Mutational analysis of a minibinder designed against a cupin

The target was a cupin protein with the sequence: MLYKRDENAGGYFEPAAGVGIKSMVYGEKTHMCEFKLRKGSRLPDHSHPHEQTGLVVSGRIIINIDGKDFDAGPGDAWCIAGGVTHRAEVIDDSIVVEVFSPRREDYISRMGPGPDIPERKATPQP

The starting minibinder had the sequence: GMSPQMQQYMRLARKHVRNNDEEALRFLMFMFRMLYRDDRDGDDYKYAYQFMEEQLEKIRRRNQ

Predicted starting complex, target first:
Amino acid sequence: MLYKRDENAGGYFEPAAGVGIKSMVYGEKTHMCEFKLRKGSRLPDHSHPHEQTGLVVSGRIIINIDGKDFDAGPGDAWCIAGGVTHRAEVIDDSIVVEVFSPRREDYISRMGPGPDIPERKATPQP
Amino acid sequence: GMSPQMQQYMRLARKHVRNNDEEALRFLMFMFRMLYRDDRDGDDYKYAYQFMEEQLEKIRRRNQ
Repeated sequence: MLYKRDENAGGYFEPAAGVGIKSMVYGEKTHMCEFKLRKGSRLPDHSHPHEQTGLVVSGRIIINIDGKDFDAGPGDAWCIAGGVTHRAEVIDDSIVVEVFSPRREDYISRMGPGPDIPERKATPQP
Repeated sequence: GMSPQMQQYMRLARKHVRNNDEEALRFLMFMFRMLYRDDRDGDDYKYAYQFMEEQLEKIRRRNQ
């Protein structure tokens, strides 16, 4: 799967005001997403079973991981283990890339596939 | 009963309710719907989501 940003405008969903998320690429085990973050926005405390690593491409955020603040600018990175509570404050308009493992199936089913994203069959039954 | 991960979500929901934080509760409810489903998680999902909806409405009325 190949992703060219200038050929893939749009496609963000907005789980919070000023927080846009879209799938870039994913494979069997990892899922790379872009977070487009507007100054003054926040991602409140939450958790999920997926481990994630993140990188600030541009801008500035303060990310809190398990109660500890980290002021992050371009080139700064983090790892958040699955189940760990985290939040973020957006200090400047930012582009952040986050990689999840396993795939965020919840993101894929909500946003539809990007270019050449492998389709995964839904598990039936409640 | 409710999974450890869903229990953690309920603890976070209660925290956001205590803090009267509408934006945080809305975000958590959005994430909850993405992670859990009525057709897989049954009564636990319904209970948790109804609780959060009721609390969100109370917070919204207080903040008006």

Every structure described here, and every conclusion about binding, came from computational prediction rather than measurement.

Taken alone, the Phe27Ser variant was predicted to bind about as tightly as the starting design, which remained the template, the best design so far. Phe27, in the binder's second helix, had packed against target Pro15, Ala16, Pro44 and His46. Serine kept the Ala16 and Pro44 contacts and hydrogen-bonded to the Pro15 backbone, while binder Met31 gained contact with target Leu43 and His46. These gains may have offset the missing ring and the hydrogen bonds lost from binder Gln8 and His16.

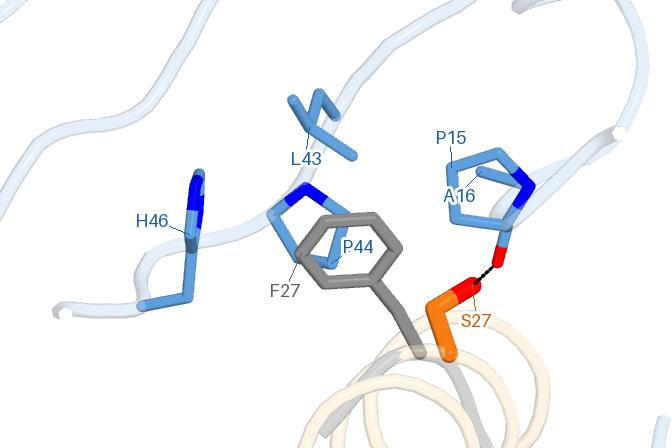
Phe27Ser beside target Pro15, Ala16, Leu43, Pro44 and His46, with the old side chain in gray, the new one in orange and target residues in blue. Throughout, dashed lines are the polar contacts of just the one model drawn; a bond that most other predictions lack is treated as absent in the text.

As a result of Leu12Ala, predicted affinity was lost. Leu12, in the binder's first helix, had rested on target His46, and the variant could not be placed reliably on the target. A methyl group was probably too short to cover the same surface.

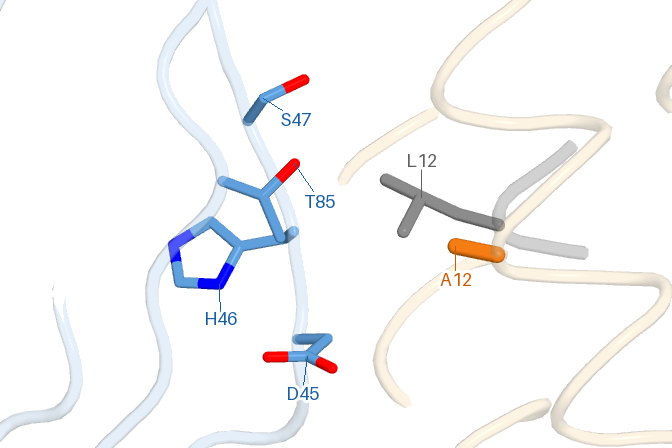
Leu12Ala near target Asp45, His46, Ser47 and Thr85.

With Leu35Phe, affinity was expected to decrease. Leu35, in the second helix, had packed against target His48, but the variant gave no dependable binding arrangement. Both side chains are hydrophobic, so the size or shape of the ring may have been the difficulty.

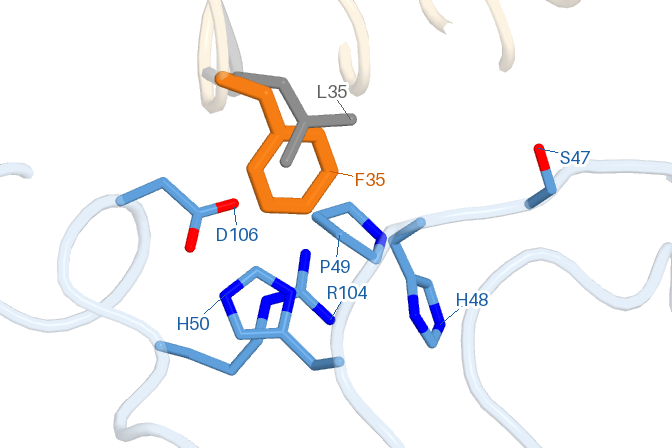
Leu35Phe, overlaid on the template's pose, near target His48, Pro49 and His50.

On its own, Phe27His was predicted to bind less tightly than the template, and its position on the target was uncertain. The polar imidazole may have suited the surface around target Pro15 and Pro44 poorly. Polarity alone could not be the reason, since the smaller serine had been tolerated.

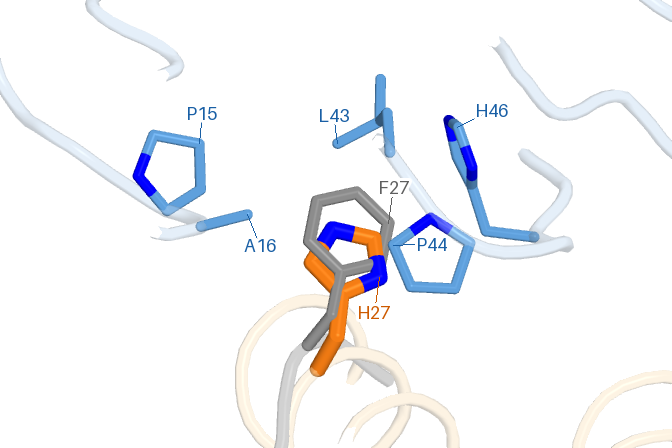
Phe27His near target Pro15, Ala16, Pro44 and His46.

Leu12Ser led to a loss of computed affinity, with no well-defined complex. Like alanine, serine lacks the reach of leucine, which suggested that this binder position needed a larger nonpolar group against target His46.

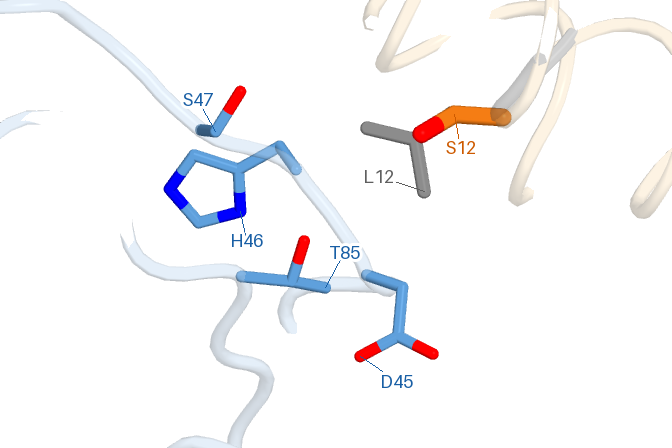
Leu12Ser, overlaid on the template's pose, near target Asp45, His46, Ser47 and Thr85.

With His16Phe, affinity was expected to increase, and this design became the template. His16, in the first helix, had packed on target Asp45 and hydrogen-bonded to its backbone. Phenylalanine kept only the packing, and binder Leu12 now lay against Asp45, although binder Gln8 lost its bond to the target Gly83 backbone and binder Leu28 left target His46. Nonpolar cover of this target loop was apparently worth more than the hydrogen bond.

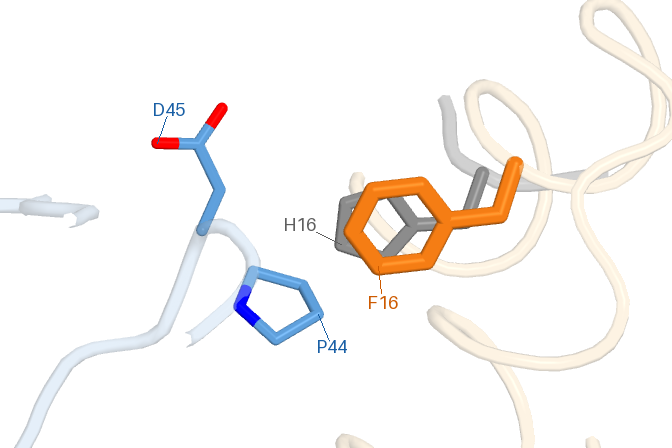
His16Phe beside target Pro44 and Asp45.

Taken alone, the Ala24Ser variant was modelled as a weaker binder than the template. Serine, in the second helix, preserved alanine's packing on target Pro44 and added a hydrogen bond to target Arg42. The contacts therefore did not explain the decline, though serine's lower helix propensity may have contributed.

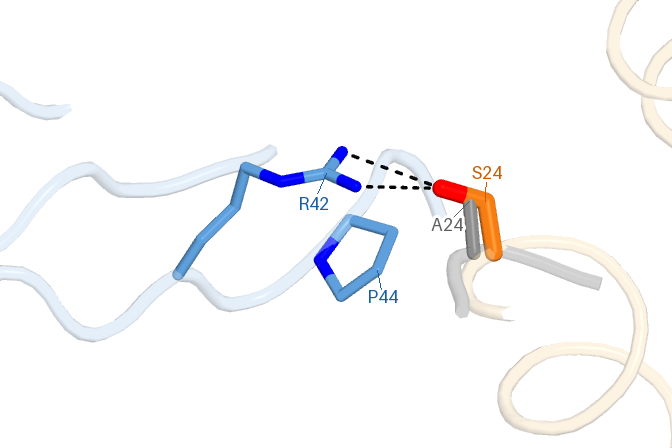
Ala24Ser beside target Arg42 and Pro44.

As a result of Leu12Met/Ala24Gly/Met34Tyr, much predicted affinity was lost. In the template, Leu12 had packed on target Asp45, Ala24 on Pro44, and Met34, in the second helix, on Phe13, Asp106 and Tyr107. The variant had no reliable placement. Glycine can destabilize a helix and tyrosine adds bulk, but no single mutation could be held responsible.

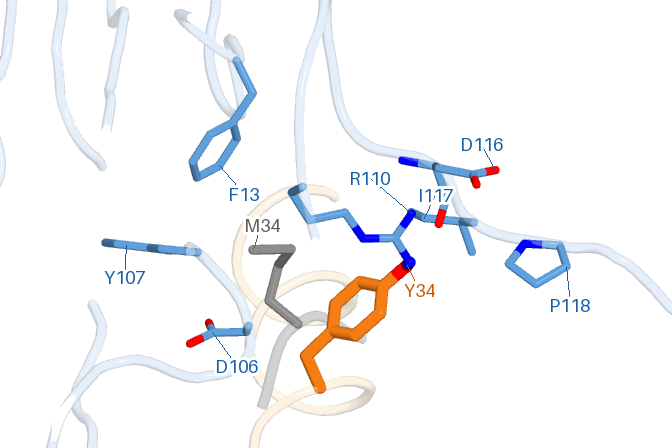
Met34Tyr near target Phe13, Asp106, Tyr107 and Arg110.

With Asp21Tyr, affinity was expected to fall sharply. Asp21, in the loop between the binder's first and second helices, had formed a salt bridge with target Arg42. Uncharged tyrosine cannot replace that pairing, which plausibly explained why no convincing complex emerged.

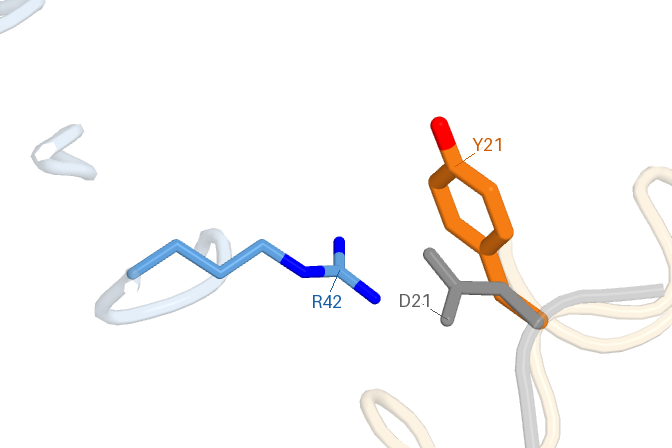
Asp21Tyr, overlaid on the template's pose, near target Arg42.

The Gln5Tyr/Phe27Leu/Arg33Lys variant was predicted to bind less tightly than the template. In the first helix, Tyr5 packed on target His48, Pro49 and Gly83 but lacked glutamine's hydrogen bond to the Ser47 backbone. Leu27 kept target Pro15 and Pro44 and exchanged His46, now contacted by binder Met31, for Ala16 and Leu43. Lys33, in the second helix, lost arginine's contact with target Pro113. The binder also shifted on the target, and the effects could not be separated.

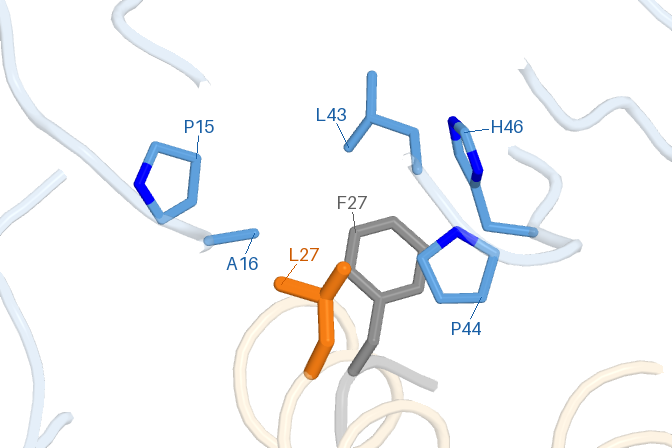
Phe27Leu among target Pro15, Ala16, Leu43, Pro44 and His46.

Gln8Glu/Leu12Gln/Lys15Arg, all in the first helix, caused a large loss of computed affinity. Gln8 had hydrogen-bonded to target Ser47 and Thr85, whereas glutamate only grazed Thr85. Gln12 made slight contact with target Asp45, where leucine had packed, and with Thr85. Arg15 preserved lysine's salt bridge to Asp45, so the other two mutations were the likelier causes, although neither was tested alone.

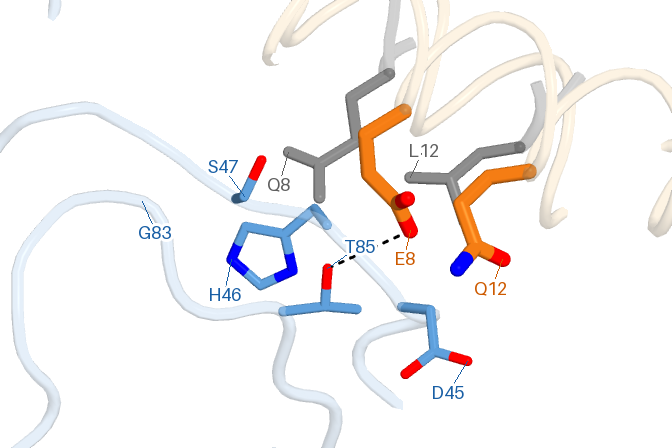
Gln8Glu and Leu12Gln near target Asp45, His46, Ser47 and Thr85.

With Phe30Ala, affinity was expected to decrease. The ring of Phe30, in the second helix, had lain against target Phe13 and Pro15, while alanine scarcely reached Pro15. This hydrophobic patch was probably left poorly covered.

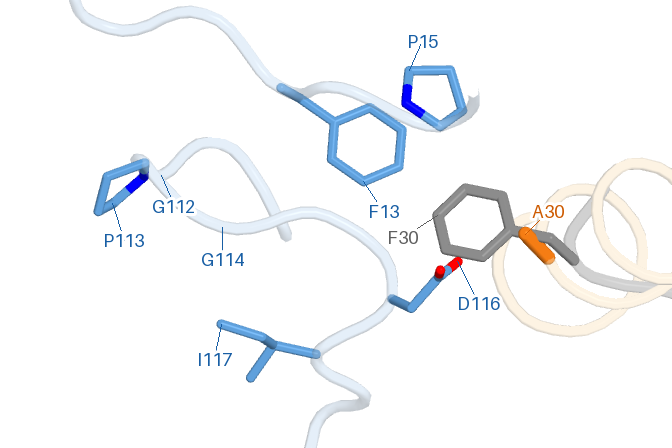
Phe30Ala near target Phe13 and Pro15.

Taken alone, the Gln8Asn variant was predicted to bind more tightly than the template, and replaced it. Asparagine maintained the hydrogen bonds to target Ser47 and Thr85 with a side chain one methylene shorter, and binder Leu12 gained packing on Thr85. The shorter amide may have let the first helix sit more snugly.

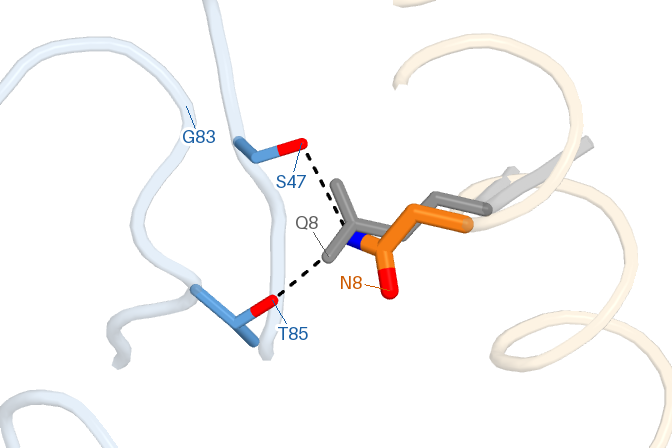
Gln8Asn beside target Ser47, Gly83 and Thr85.

As a result of Phe27His, now made on the template carrying His16Phe and Gln8Asn, predicted affinity dropped steeply. Phenylalanine had packed on target Pro15, Leu43, Pro44 and His46, and histidine again left the placement unresolved. This supported the inference that a polar ring fitted the site badly.

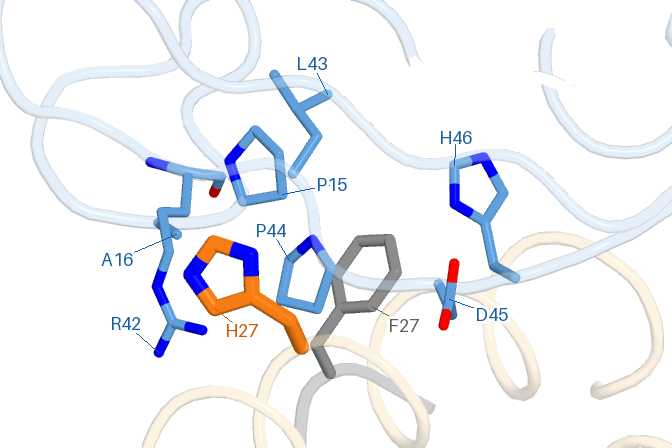
Phe27His near target Pro15, Leu43, Pro44 and His46.

With Gln5Tyr/Asp21Tyr/Phe27Val, affinity was expected to decrease greatly, and no trustworthy complex was obtained. The mutations removed the glutamine lying on target His48, the charge paired with Arg42 and the ring covering Pro15 and Pro44. Asp21Tyr had been very damaging alone and could have sufficed, leaving the effects of the others unknown.

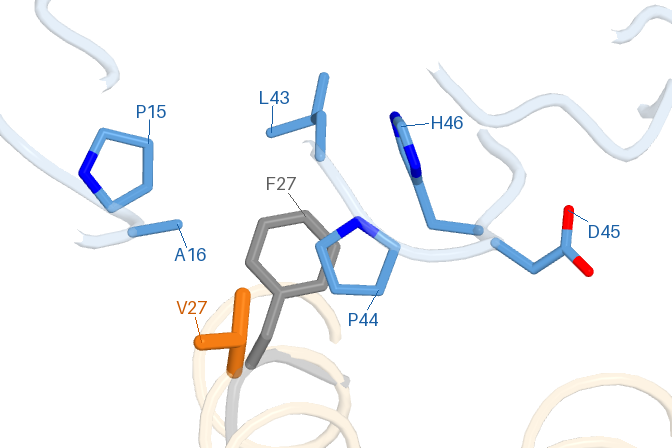
Phe27Val, overlaid on the template's pose, near target Pro15, Leu43, Pro44 and His46.

The Gln5Leu/Met31Gln/Gly42Asn variant was modelled as a tighter binder and became the template. Leu5 only brushed target Ser47, His48 and Pro49, where glutamine had packed on His48. Binder position 31, in the second helix, stayed in marginal contact, and position 42, in a loop, had no lasting contact before or after. Elsewhere, binder Leu12 gained packing on target His46, Phe27 on Ala16 and Arg37 on Glu105, while Met34 lost Phe13 and Tyr107. The benefit may have been indirect and could not be assigned to one mutation.

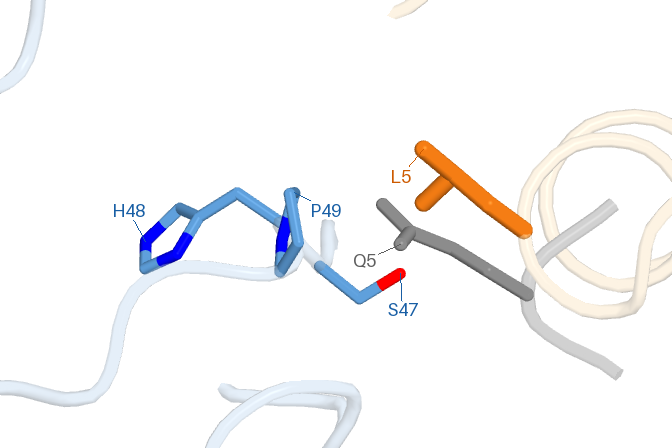
Gln5Leu near target Ser47, His48 and Pro49.

As a result of Met6Leu/Lys15Met/Asn19Arg, predicted affinity was lost. Positions 6 and 19, in the binder's first helix, made no persistent target contact with either side chain. Met15 only grazed target Asp45, giving up lysine's salt bridge while also removing a like charge near target Arg87. The missing salt bridge was the most plausible cause, though it was not isolated.

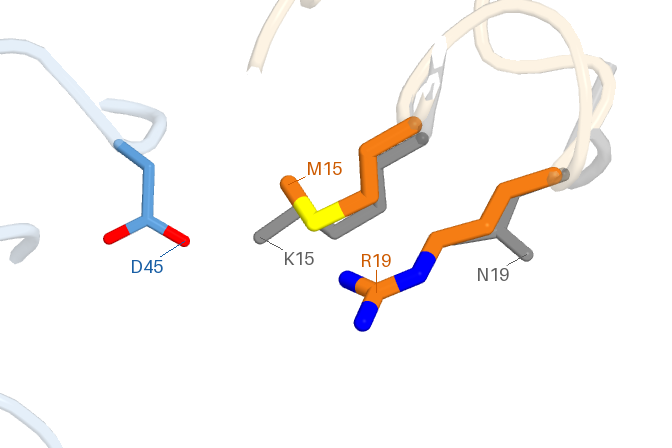
Lys15Met and Asn19Arg with target Asp45.

With Arg26His, affinity was expected to stay about the same, and the template was kept. Arg26, in the second helix, had made only fleeting contact with target Gln125 and Pro126, and histidine made no steady contact. Binder Leu5 gained packing on target Ser47, and binder Met34 regained Phe13 and Tyr107. Position 26 appeared to be peripheral.

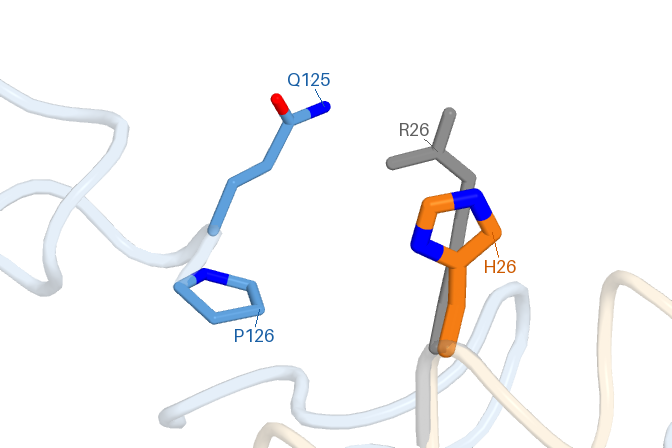
Arg26His near target Gln125 and Pro126.

The best design overall carried Gln5Leu/Gln8Asn/His16Phe/Met31Gln/Gly42Asn. It was predicted to bind far better than the starting design, with a confidently modelled interface, and had the sequence: GMSPLMQNYMRLARKFVRNNDEEALRFLMFQFRMLYRDDRDNDDYKYAYQFMEEQLEKIRRRNQ

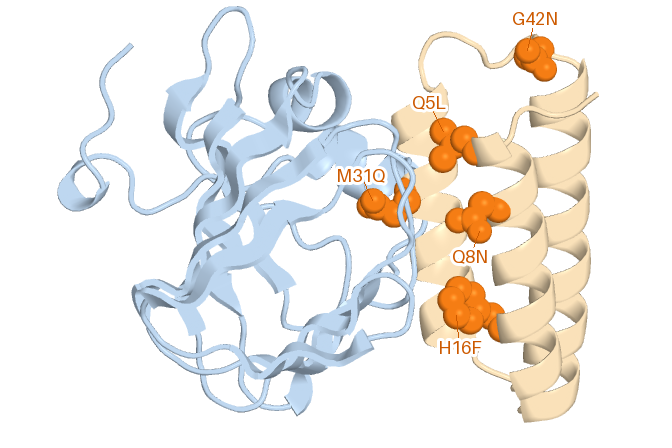
The final complex, with the target in pale blue, the binder in pale orange and side chains that differ from the start as orange spheres.

Overall, the predictions favored a binder that covered the target loop from Pro44 to His48 with nonpolar side chains: leucine at binder position 12 against Asp45, His46 and Thr85, phenylalanine at 16 against Asp45, alanine at 24 against Pro44, and leucine at 35 against His48. Phenylalanine at 30 suited target Phe13 and Pro15. Phenylalanine at 27 bridged the two regions, although serine was an acceptable substitute in the starting design. Among polar residues, the predictions favored a short amide at binder position 8 for target Ser47 and Thr85, an acidic residue at 21 for Arg42 and, less certainly, a basic residue at 15 for Asp45. Binder Tyr9, Glu23, Met34 and Arg37 also contacted the target, but were never varied alone.

The predictions argued against small side chains at binder positions 12 and 30, histidine at 27, phenylalanine at 35, serine at 24 and tyrosine in place of the charge at 21. An extra hydrogen bond did not in itself raise predicted affinity, and the most favored designs kept the salt bridges while extending the packing of binder Leu12.